A binder for this site has to satisfy two kinds of surface at once. The target is aminopyrimidine aminohydrolase from an alphaproteobacterium, and the patch in question is built mostly from helices. Part of it is acidic, with aspartates and glutamates that invite positive charge or hydrogen bonds, although arginines sit among them. Next to this lies a greasy stretch of phenylalanine, proline, alanine, leucine and isoleucine, which rewards nonpolar surface and offers little to a polar group.

The binder is a nanobody, and its residues are numbered sequentially along the chain shown. Everything said here about structure or binding was computed; none of it was measured.

Target sequence: MTFEEHRDTNPEARFTDWLRDGAEPHWTRMTTHRFAHELGAGTLGDAVAARYLVQDYAFVNSFVALLGYAIAYAPSMPSKRQFAQFAAAVTADENDFFLRSFRELAVPEPVWKTPELGPVTRDFIDLLQSAGRSGSYAQALSVLCAAEWSYLTWAKACPPERPRQFWLSEWIELHAIPPFEAFVTWLREETDRVGASVDDETRRVMAANFRRMMELEEAFFDAAYE

Starting nanobody: QVQLQESGGGLVQAGGSLRLSCAASGHGFRFLTIGWFRQAPGKEREFVGAINYNGISTSYADSVKDRFTISRDNAKNTVYLEMNNLKPEDTAVYYCAAIWMSGGGYLDEGEADYWGQGTQVTVSS

Predicted complex (target, then binder):
Amino acid sequence: MTFEEHRDTNPEARFTDWLRDGAEPHWTRMTTHRFAHELGAGTLGDAVAARYLVQDYAFVNSFVALLGYAIAYAPSMPSKRQFAQFAAAVTADENDFFLRSFRELAVPEPVWKTPELGPVTRDFIDLLQSAGRSGSYAQALSVLCAAEWSYLTWAKACPPERPRQFWLSEWIELHAIPPFEAFVTWLREETDRVGASVDDETRRVMAANFRRMMELEEAFFDAAYE
Amino acid sequence: QVQLQESGGGLVQAGGSLRLSCAASGHGFRFLTIGWFRQAPGKEREFVGAINYNGISTSYADSVKDRFTISRDNAKNTVYLEMNNLKPEDTAVYYCAAIWMSGGGYLDEGEADYWGQGTQVTVSS
């Protein structure tokens, strides 16, 4: 179903709602995954958390590179500022979170500095690199929107009583505090705006990227238990 | 929905010490930079000092440097202002204020996201 066909029966539909609908069931499976439930409840085992965090940290460099491409492609200084501010948070606050978490979970330095990449992690990196190198703001947006909106979604669904372990509670808060929510709100609006202005082929690529991101996000949580 | 509540104010003799507490309720204390402002009668509210969300960077107004110390306890969601060698000119209502994630260990009054109700400190001569 094309976006235009979807709007025929849903005239108020946002482009990002159409992207999410096309990514089912992976969107729902990811945003309600046992990983998110156990993380929010404080029952996620240390070994599962450590495996997840090592693999997640392994692609942070590629994710920051994608933000760099988004800055380059963004059509205005206000749009560039959004990505630049988020990149500053990722390279400082989120990076600090990983390093402190590895120390507390007793993850040896070689394990997180030179990790063995899982197959899901490699596929993630490939998609980030492809979207970033595409020359397309629309492709960069489709990948970023999937990643950050799905993370906001599961983090906001966590219980208000936070886990005592900071490597669980801070991960929730990094994806739920007002600055992150504001960024995701803006990111959805920007993706809606671009989706309305591009041709159908570009919309299909955005949808394929968004769906693939959601498949990988679900699989990434699964992989933490293997 | 962060709420800030100051406590620990009161009357103290010049040269004395007092510790103020700023307790935060709600989520995300770990990512709040928290600072103190004070307002004496008839004067503009002025910056006293701040501690950034990671607990490393602090800043202080020149008038209180070396006498006041800010610290934070993330387990109790509380920031402390330890005031030593108090002077009558330190008499003011002390307010805590917070901003999300700000770097540098300082806090601009106009950029604060949350404010407490204030606690009175009176230093007798």
């Amino acid at each position: 179903m094309t976006f235009e066909e979807h709007r025929d029966t849903n005239p108020e539909a946002r482009f990002t709602d159409w992207l999410r609908d096309g990514a089912e069931p992976h969107w729902t499976r990811m945003t309600t995954h046992r990983f998110a439930h156990e993380l929010g409840a404080g029952t996620l085992g240390d070994a599962v958390a450590a495996r997840y965090l090592v693999q997640d940290y392994a692609f942070v460099n590629s994710f920051v590179a994608l933000l760099g491409y988004a800055i380059a492609y963004a059509p205005s200084m206000p749009s560039k500022r959004q990505f630049a501010q988020f990149a500053a948070a990722v390279t400082a606050d989120e990076n600090d979170f990983f390093l402190r978490s590895f120390r507390e979970l007793a993850v040896p330095e070689p394990v997180w500095k030179t990790p063995e990449l899982g197959p899901v992690t490699r596929d993630f990196i490939d998609l980030l690199q492809s979207a970033g190198r595409s020359g397309s703001y629309a492709q960069a947006l489709s990948v970023l929107c999937a990643a950050e909106w799905s993370y906001l979604t599961w983090a906001k669904a966590c219980p208000p009583e936070r886990p005592r372990q900071f490597w669980l509670s801070e991960w929730i808060e990094l994806h739920a505090i007002p600055p992150f929510e504001a960024f995701v709100t803006w990111l959805r609006e920007e993706t809606d705006r671009v989706g309305a202005s591009v041709d159908d082929e570009t919309r299909r690529v955005m949808a394929a990227n968004f769906r693939r991101m959601m498949e990988l996000e679900e699989a990434f949580f699964d992989a933490a238990y293997e | 929905q962060v709420q800030l509540q100051e406590s620990g104010g009161g009357l103290v003799q010049a040269g004395g010490s007092l510790r103020l507490s700023c307790a935060a309720s709600g989520h995300g204390f770990r990512f709040l930079t928290i600072g103190w402002f004070r307002q004496a009668p008839g004067k503009e509210r002025e910056f006293v000092g701040a501690i950034n969300y990671n607990g490393i960077s602090t800043s202080y107004a020149d008038s209180v440097k070396d006498r006041f110390t800010i610290s934070r306890d993330n387990a109790k969601n509380t920031v402390y202002l330890e005031m030593n060698n108090l002077k009558p000119e330190d008499t003011a209502v002390y307010y805590c204020a917070a901003i999300w994630m700000s770097g540098g260990g300082y806090l601009d009054e106009g950029e604060a996201d949350y404010w407490g109700q204030g606690t009175q400190v009176t230093v007798s001569s």

In the starting model, CDR1 met the acidic side. The binder's Arg30 paired with the target's Asp96 and Glu170 but also lay near its Arg100, while Phe31 sat against Glu170, Glu173, Leu174 and Ile177. Tyr53 in CDR2 hydrogen-bonded to Asp93. In CDR3, Trp100 covered Ile177, Pro178 and Pro179, and Met101 touched Asp93 and Ile177. This nanobody was the first reference.

## His27Asn

Residue 27 is in CDR1. The binder's His27 hydrogen-bonded through its side chain to the backbone of the target's Pro160 and rested against Pro160 and Arg162.

The edit gave a better predicted binder, and Asn27 was carried into the reference. Asparagine kept the hydrogen bond to Pro160 and the contact with Arg162, giving up only the packing against Pro160. A likely reason is that asparagine stays neutral beside Arg162, whereas histidine can take on positive charge.

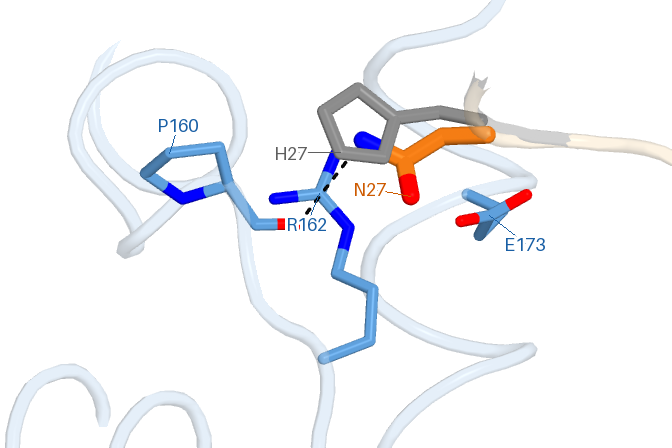
Close-up of His27Asn, with the old side chain in gray, the new one in orange, and the target's Pro160, Arg162 and Glu173 in blue. Here and below, any dashes link polar atoms that lie close in one sampled model; the text goes by what most predictions agree on, which may be fewer bonds.

## Gly28Ser

The next residue in CDR1, Gly28, used its backbone to hydrogen-bond to the target's Glu173. This edit added a small hydroxymethyl side chain.

The predicted loss was large, and the reference kept Gly28. The model could not place Ser28 reliably, so no contacts can be compared. Glycine is the smallest and most flexible residue, and the loop may depend on that here.

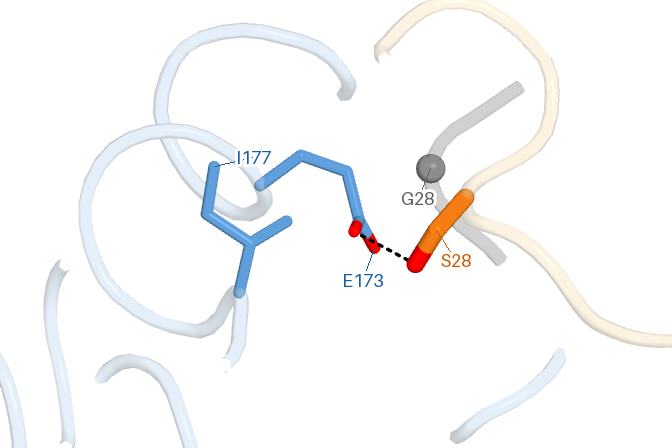
Close-up of Gly28Ser, with the target's Glu173 and Ile177.

## Ser102Phe

Ser102 lies in CDR3 and made no steady contact with the target. The edit replaced its small polar side chain with a large aromatic one.

This design was a better predicted binder than the reference and took its place, so the reference now held Asn27 and Phe102. Phe102 settled among the target's Gln85, Phe86, Ala89, Pro179, Phe180 and Phe183, and its backbone hydrogen-bonded to Gln85. The backbone of neighboring Gly103 gained a hydrogen bond to Asp93. In exchange, Phe31 lost its contact with Ile177, and Met101 lost those with Asp93 and Ile177. The gain probably came from covering nonpolar surface that serine had left open.

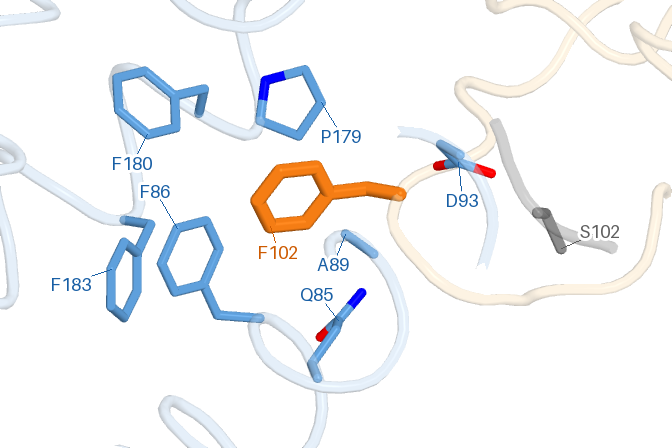
Close-up of Ser102Phe, the old binder laid onto the new pose, with the target's Gln85, Phe86, Ala89, Asp93, Pro179, Phe180 and Phe183.

## Gly103Tyr

In the new reference, Gly103 of CDR3 hydrogen-bonded through its backbone to the target's Asp93. The edit put a bulky aromatic side chain at this position, right beside Phe102.

It was a poorer predicted binder, and Gly103 stayed. Tyr103 found no steady contact of its own, and the hydrogen bond to Asp93 was gone. Phe102 also lost its hold on Gln85 and its contact with Phe183, though Gly28 regained its backbone hydrogen bond to Glu173. The added bulk probably had no room without disturbing its neighbor.

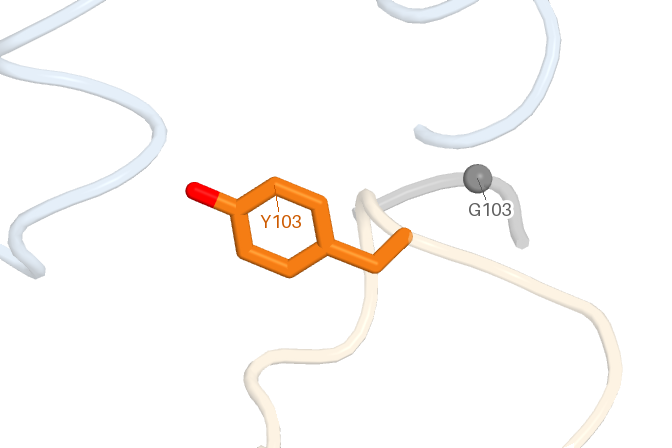
Close-up of Gly103Tyr, the old binder laid onto the new pose, with no target residue close enough to be drawn.

## Asn27Tyr

Asn27 now touched the target's Arg162 and Glu173 as well as hydrogen-bonding to the backbone of Pro160. The edit offered a larger, aromatic side chain in its place.

The model predicted a large loss, and Asn27 remained. Tyr27 still lay against Arg162 and Glu173 but no longer hydrogen-bonded to Pro160. Gly28 bonded to Glu173 and Phe31 reached Ile177, while Phe102 lost its contacts with Gln85 and Phe183. The missing hydrogen bond is a plausible part of the cost, since the side chain's other contacts survived.

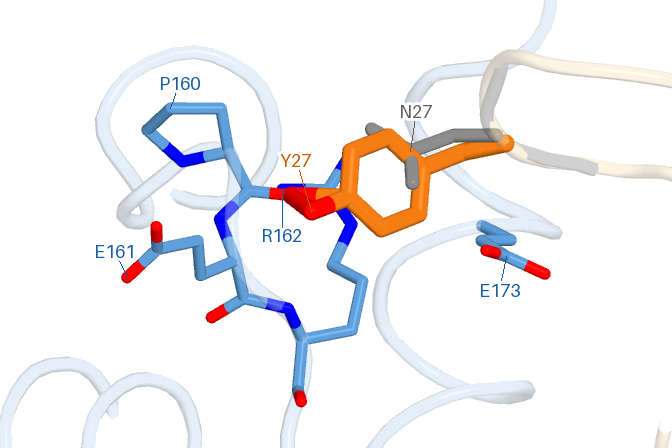
Close-up of Asn27Tyr, with the target's Pro160, Glu161, Arg162 and Glu173.

## Tyr53Trp

Tyr53, in CDR2, lay against the target's Asp93 in the reference, without the hydrogen bond seen in the starting model. The edit exchanged one large aromatic residue for another.

The prediction came out level with the reference, which was left unchanged. Trp53 touched Asp96 as well as Asp93, and backbone hydrogen bonds appeared from Gly28 to Glu173 and from Phe102 to Asp93. These additions brought no predicted benefit. Perhaps either broad aromatic ring serves equally well here.

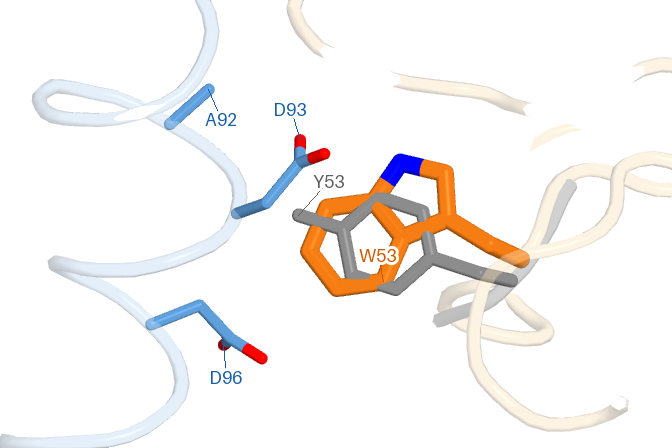
Close-up of Tyr53Trp, with the target's Ala92, Asp93 and Asp96.

## Phe102Gln

Phe102 was the residue lying among the target's Phe86, Ala89, Pro179, Phe180 and Phe183, with a backbone hydrogen bond to Gln85. Glutamine is also sizeable, but polar.

The result was a poorer predicted binder, so Phe102 was kept. Gln102 made no steady contact with the target. Gly103 lost its hydrogen bond to Asp93 and Phe31 its contact with Glu170, while Phe31 and Met101 both moved onto Ile177. An amide gains little from nonpolar surroundings, which probably explains why the side chain did not settle there.

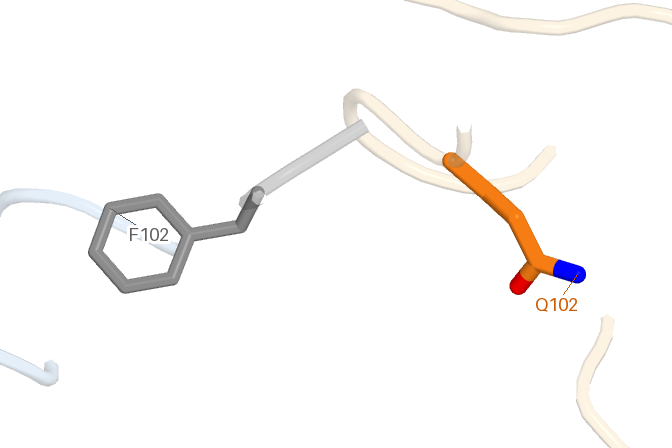
Close-up of Phe102Gln, the old binder laid onto the new pose, with no target residue close enough to be drawn.

## Tyr53Arg

This edit returned to Tyr53 and its contact with the target's Asp93, this time bringing a positive charge to the acidic side of the site.

It was a poorer predicted binder, and Tyr53 stayed in the reference. Arg53 did form a salt bridge with Asp93, and Phe31 gained Ile177. However, Phe102 lost its contacts with Gln85, and Gly103 its hydrogen bond to Asp93. The new ion pair apparently did not repay the loss of the aromatic ring and of those CDR3 contacts.

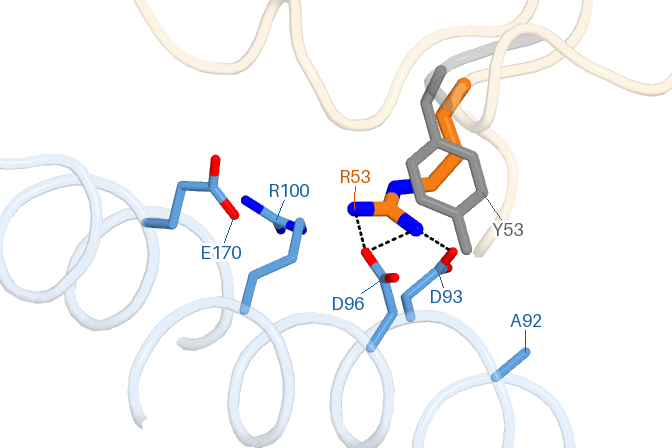
Close-up of Tyr53Arg, with the target's Ala92, Asp93, Asp96, Arg100 and Glu170.

## Phe31Thr

Phe31, in CDR1, lay against the target's Glu170, Glu173 and Leu174. Threonine is much smaller and carries a hydroxyl group.

The design fell far below the reference in the prediction, and Phe31 was retained. Thr31 could not be placed with any confidence, so its contacts are unknown. Threonine is probably too small to fill the space left by the ring.

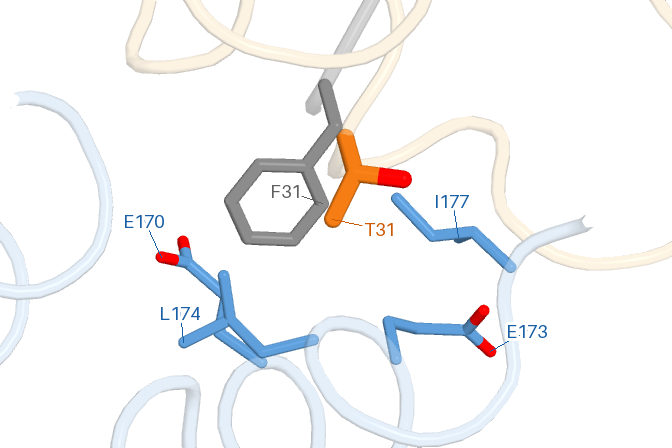
Close-up of Phe31Thr, with the target's Glu170, Glu173, Leu174 and Ile177.

## Tyr114Arg

Tyr114, near the end of CDR3, made only marginal contact with the target's Pro178. The edit replaced it with a long, charged side chain.

The predicted loss was large, and Tyr114 stayed. Arg114 made no steady contact. Phe102 let go of Gln85 and Gly103 lost its hydrogen bond to Asp93, although Met101 came to rest against Asp93. So slight an original contact does not account for a loss of this size; the cause may lie within the binder, but the contacts cannot show it.

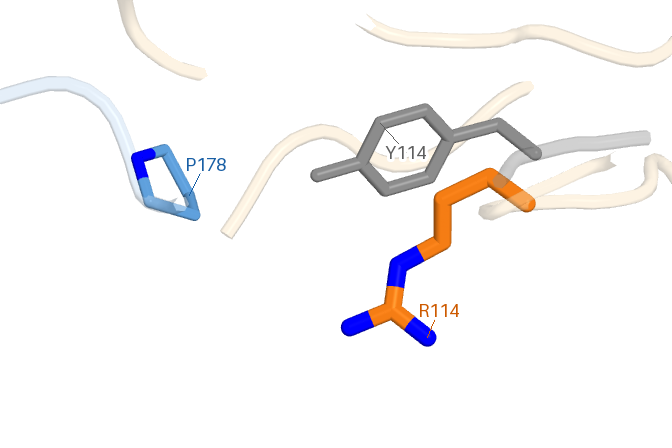
Close-up of Tyr114Arg, with the target's Pro178.

## Phe31His

Here Phe31, with its contacts to the target's Glu170, Glu173 and Leu174, gave way to a smaller ring that is aromatic but polar.

The design was a poorer predicted binder, and the reference kept Phe31. His31 held all three contacts, added Ile177 and hydrogen-bonded to Glu173, while Gly28 also bonded to Glu173. Gly103 lost its hydrogen bond to Asp93. The likeliest reason is that a polar ring is a weaker match for the nonpolar part of this contact.

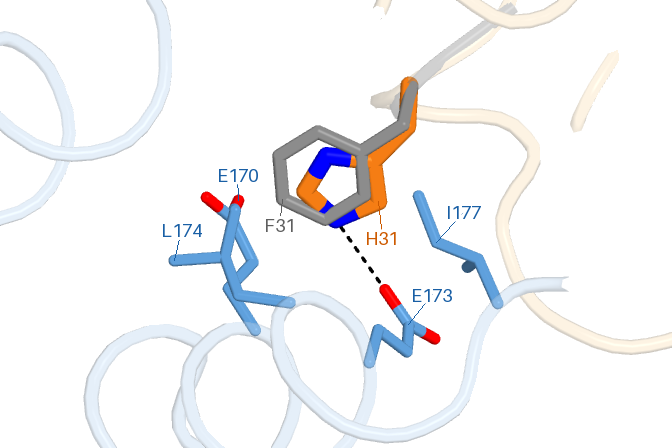
Close-up of Phe31His, with the target's Glu170, Glu173, Leu174 and Ile177.

## Arg30Pro

Arg30, in CDR1, formed a salt bridge with the target's Glu170 and lay against it, with the like charge of Arg100 close by. Proline removed the charge and stiffened the backbone.

A large predicted loss followed, and Arg30 was kept. Pro30 still touched Glu170 but could not pair with it, and Phe102 lost its contacts with Gln85 and Phe183. Losing the only positive charge facing Glu170 probably mattered, though proline's rigidity may have contributed.

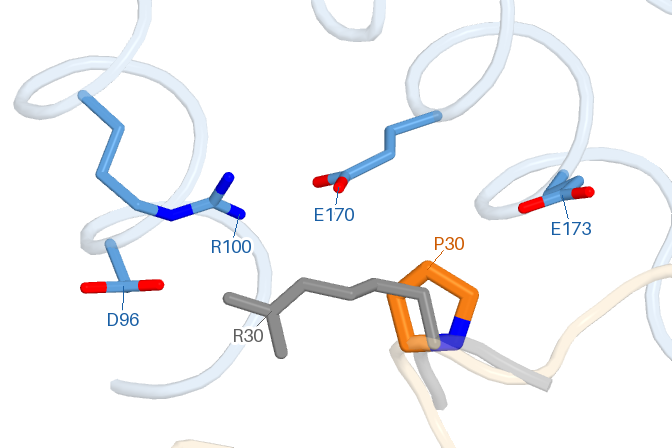
Close-up of Arg30Pro, with the target's Asp96, Arg100, Glu170 and Glu173.

## Asn27His

This edit put the starting residue back at position 27, now with Phe102 present. Asn27 hydrogen-bonded to the backbone of the target's Pro160 and touched Arg162 and Glu173.

It gave a poorer predicted binder, and Asn27 stayed. His27 kept all of those contacts and added packing against Pro160, and Gly28 bonded to Glu173. Phe102 lost its contacts with Gln85, and Gly103 its hydrogen bond to Asp93. As before, possible positive charge beside Arg162 may count against histidine.

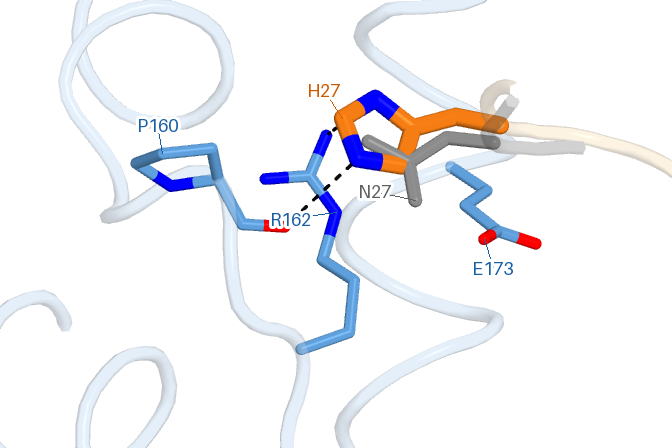
Close-up of Asn27His, with the target's Pro160, Arg162 and Glu173.

## Phe102Tyr

The edit added a single hydroxyl group to the ring of Phe102, which lay among the target's Phe86, Ala89, Pro179, Phe180 and Phe183 and bonded to Gln85 through its backbone.

The result was a predicted loss, and Phe102 remained. Tyr102 touched only Ala89, Pro179 and Phe180. Gly103 lost its bond to Asp93, while Gly28 bonded to Glu173, Phe31 reached Ile177 and Met101 met Asp93. A hydroxyl group is probably unwelcome in so greasy a setting.

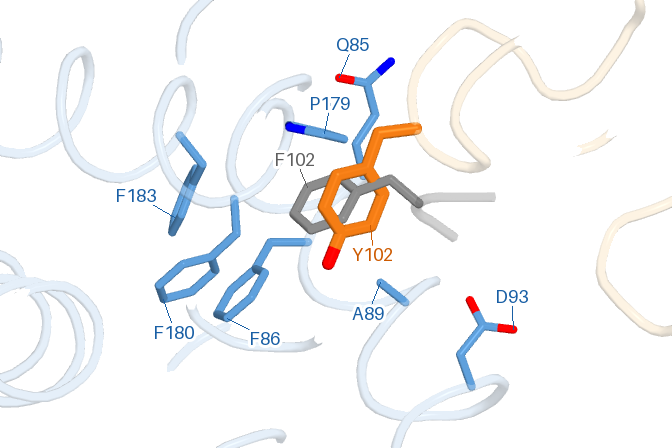
Close-up of Phe102Tyr, with the target's Gln85, Phe86, Ala89, Asp93, Pro179, Phe180 and Phe183.

## Met101Lys

Met101, in CDR3, only grazed the target's Asp93 in the reference. Lysine brought a positive charge near that acid.

This was a poorer predicted binder, and Met101 was kept. Lys101 grazed Asp93 just as lightly, with no salt bridge. Phe102 lost its contacts with Gln85 and Phe183, though it and Phe31 both gained Ile177. The contacts at position 101 do not explain the loss; the changes around Phe102 may be part of it.

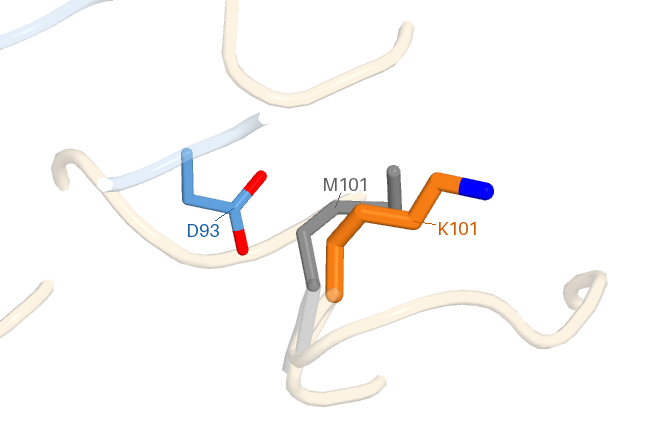
Close-up of Met101Lys, with the target's Asp93.

## Phe31Ile

Phe31, against the target's Glu170, Glu173 and Leu174, was replaced by a side chain that is nonpolar but has no ring.

The predicted loss was large, and Phe31 stayed. Ile31 touched Glu173, Leu174 and Ile177 but not Glu170. Tyr53 gained a hydrogen bond to Asp96, while Phe102 lost its contacts with Gln85 and Gly103 its bond to Asp93. Greasiness alone was apparently not enough without the breadth of an aromatic ring.

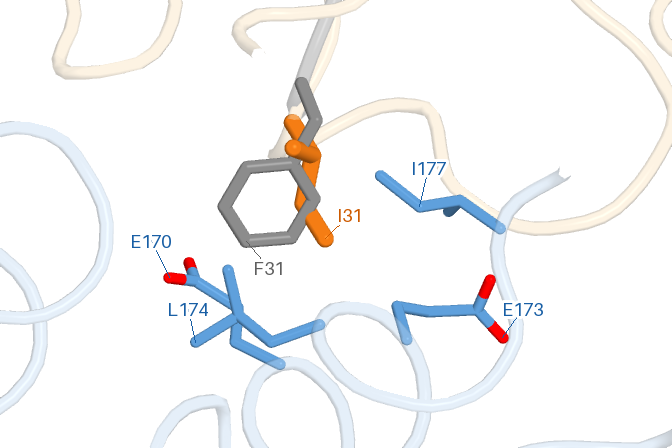
Close-up of Phe31Ile, with the target's Glu170, Glu173, Leu174 and Ile177.

## What this target wants from a binder

The best design overall was the starting nanobody with His27Asn and Ser102Phe. It was predicted to bind far better than the start, though its modelled interface carries only moderate confidence.

Final nanobody: QVQLQESGGGLVQAGGSLRLSCAASGNGFRFLTIGWFRQAPGKEREFVGAINYNGISTSYADSVKDRFTISRDNAKNTVYLEMNNLKPEDTAVYYCAAIWMFGGGYLDEGEADYWGQGTQVTVSS

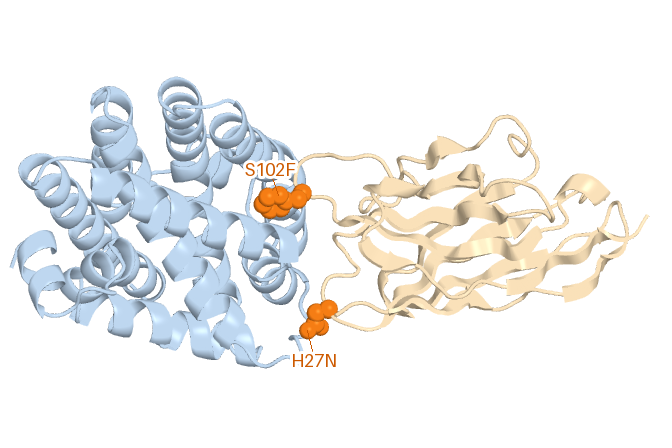
The whole final complex, with the target in pale blue, the binder in pale orange, and the side chains that differ from the start as orange spheres.

The predictions favor a purely nonpolar aromatic residue at position 102, set among the target's Phe86, Ala89, Pro179, Phe180 and Phe183; serine, glutamine and tyrosine all did worse. Position 31 also favors phenylalanine: histidine lacked its greasiness, isoleucine its ring, and threonine both. Position 27 favors a compact, neutral side chain that can hydrogen-bond to the backbone of Pro160, and asparagine outdid histidine with and without Phe102.

At position 53 a large aromatic residue is favored, with tyrosine and tryptophan level and arginine worse despite its salt bridge. Arg30 appears worth keeping for its pairing with Glu170, although proline was the only alternative tried. Glycine is favored at 28 and 103, each on the evidence of one edit. Trp100, which covers Ile177, Pro178 and Pro179, was never varied, so its importance is untested.

The main things to avoid are polar groups in the greasy pocket, bulk beside Phe102, and the assumption that more positive charge will help because the site is acidic. Arginine at 53 and 114 and lysine at 101 all lowered the prediction, the last two for reasons the contacts leave open.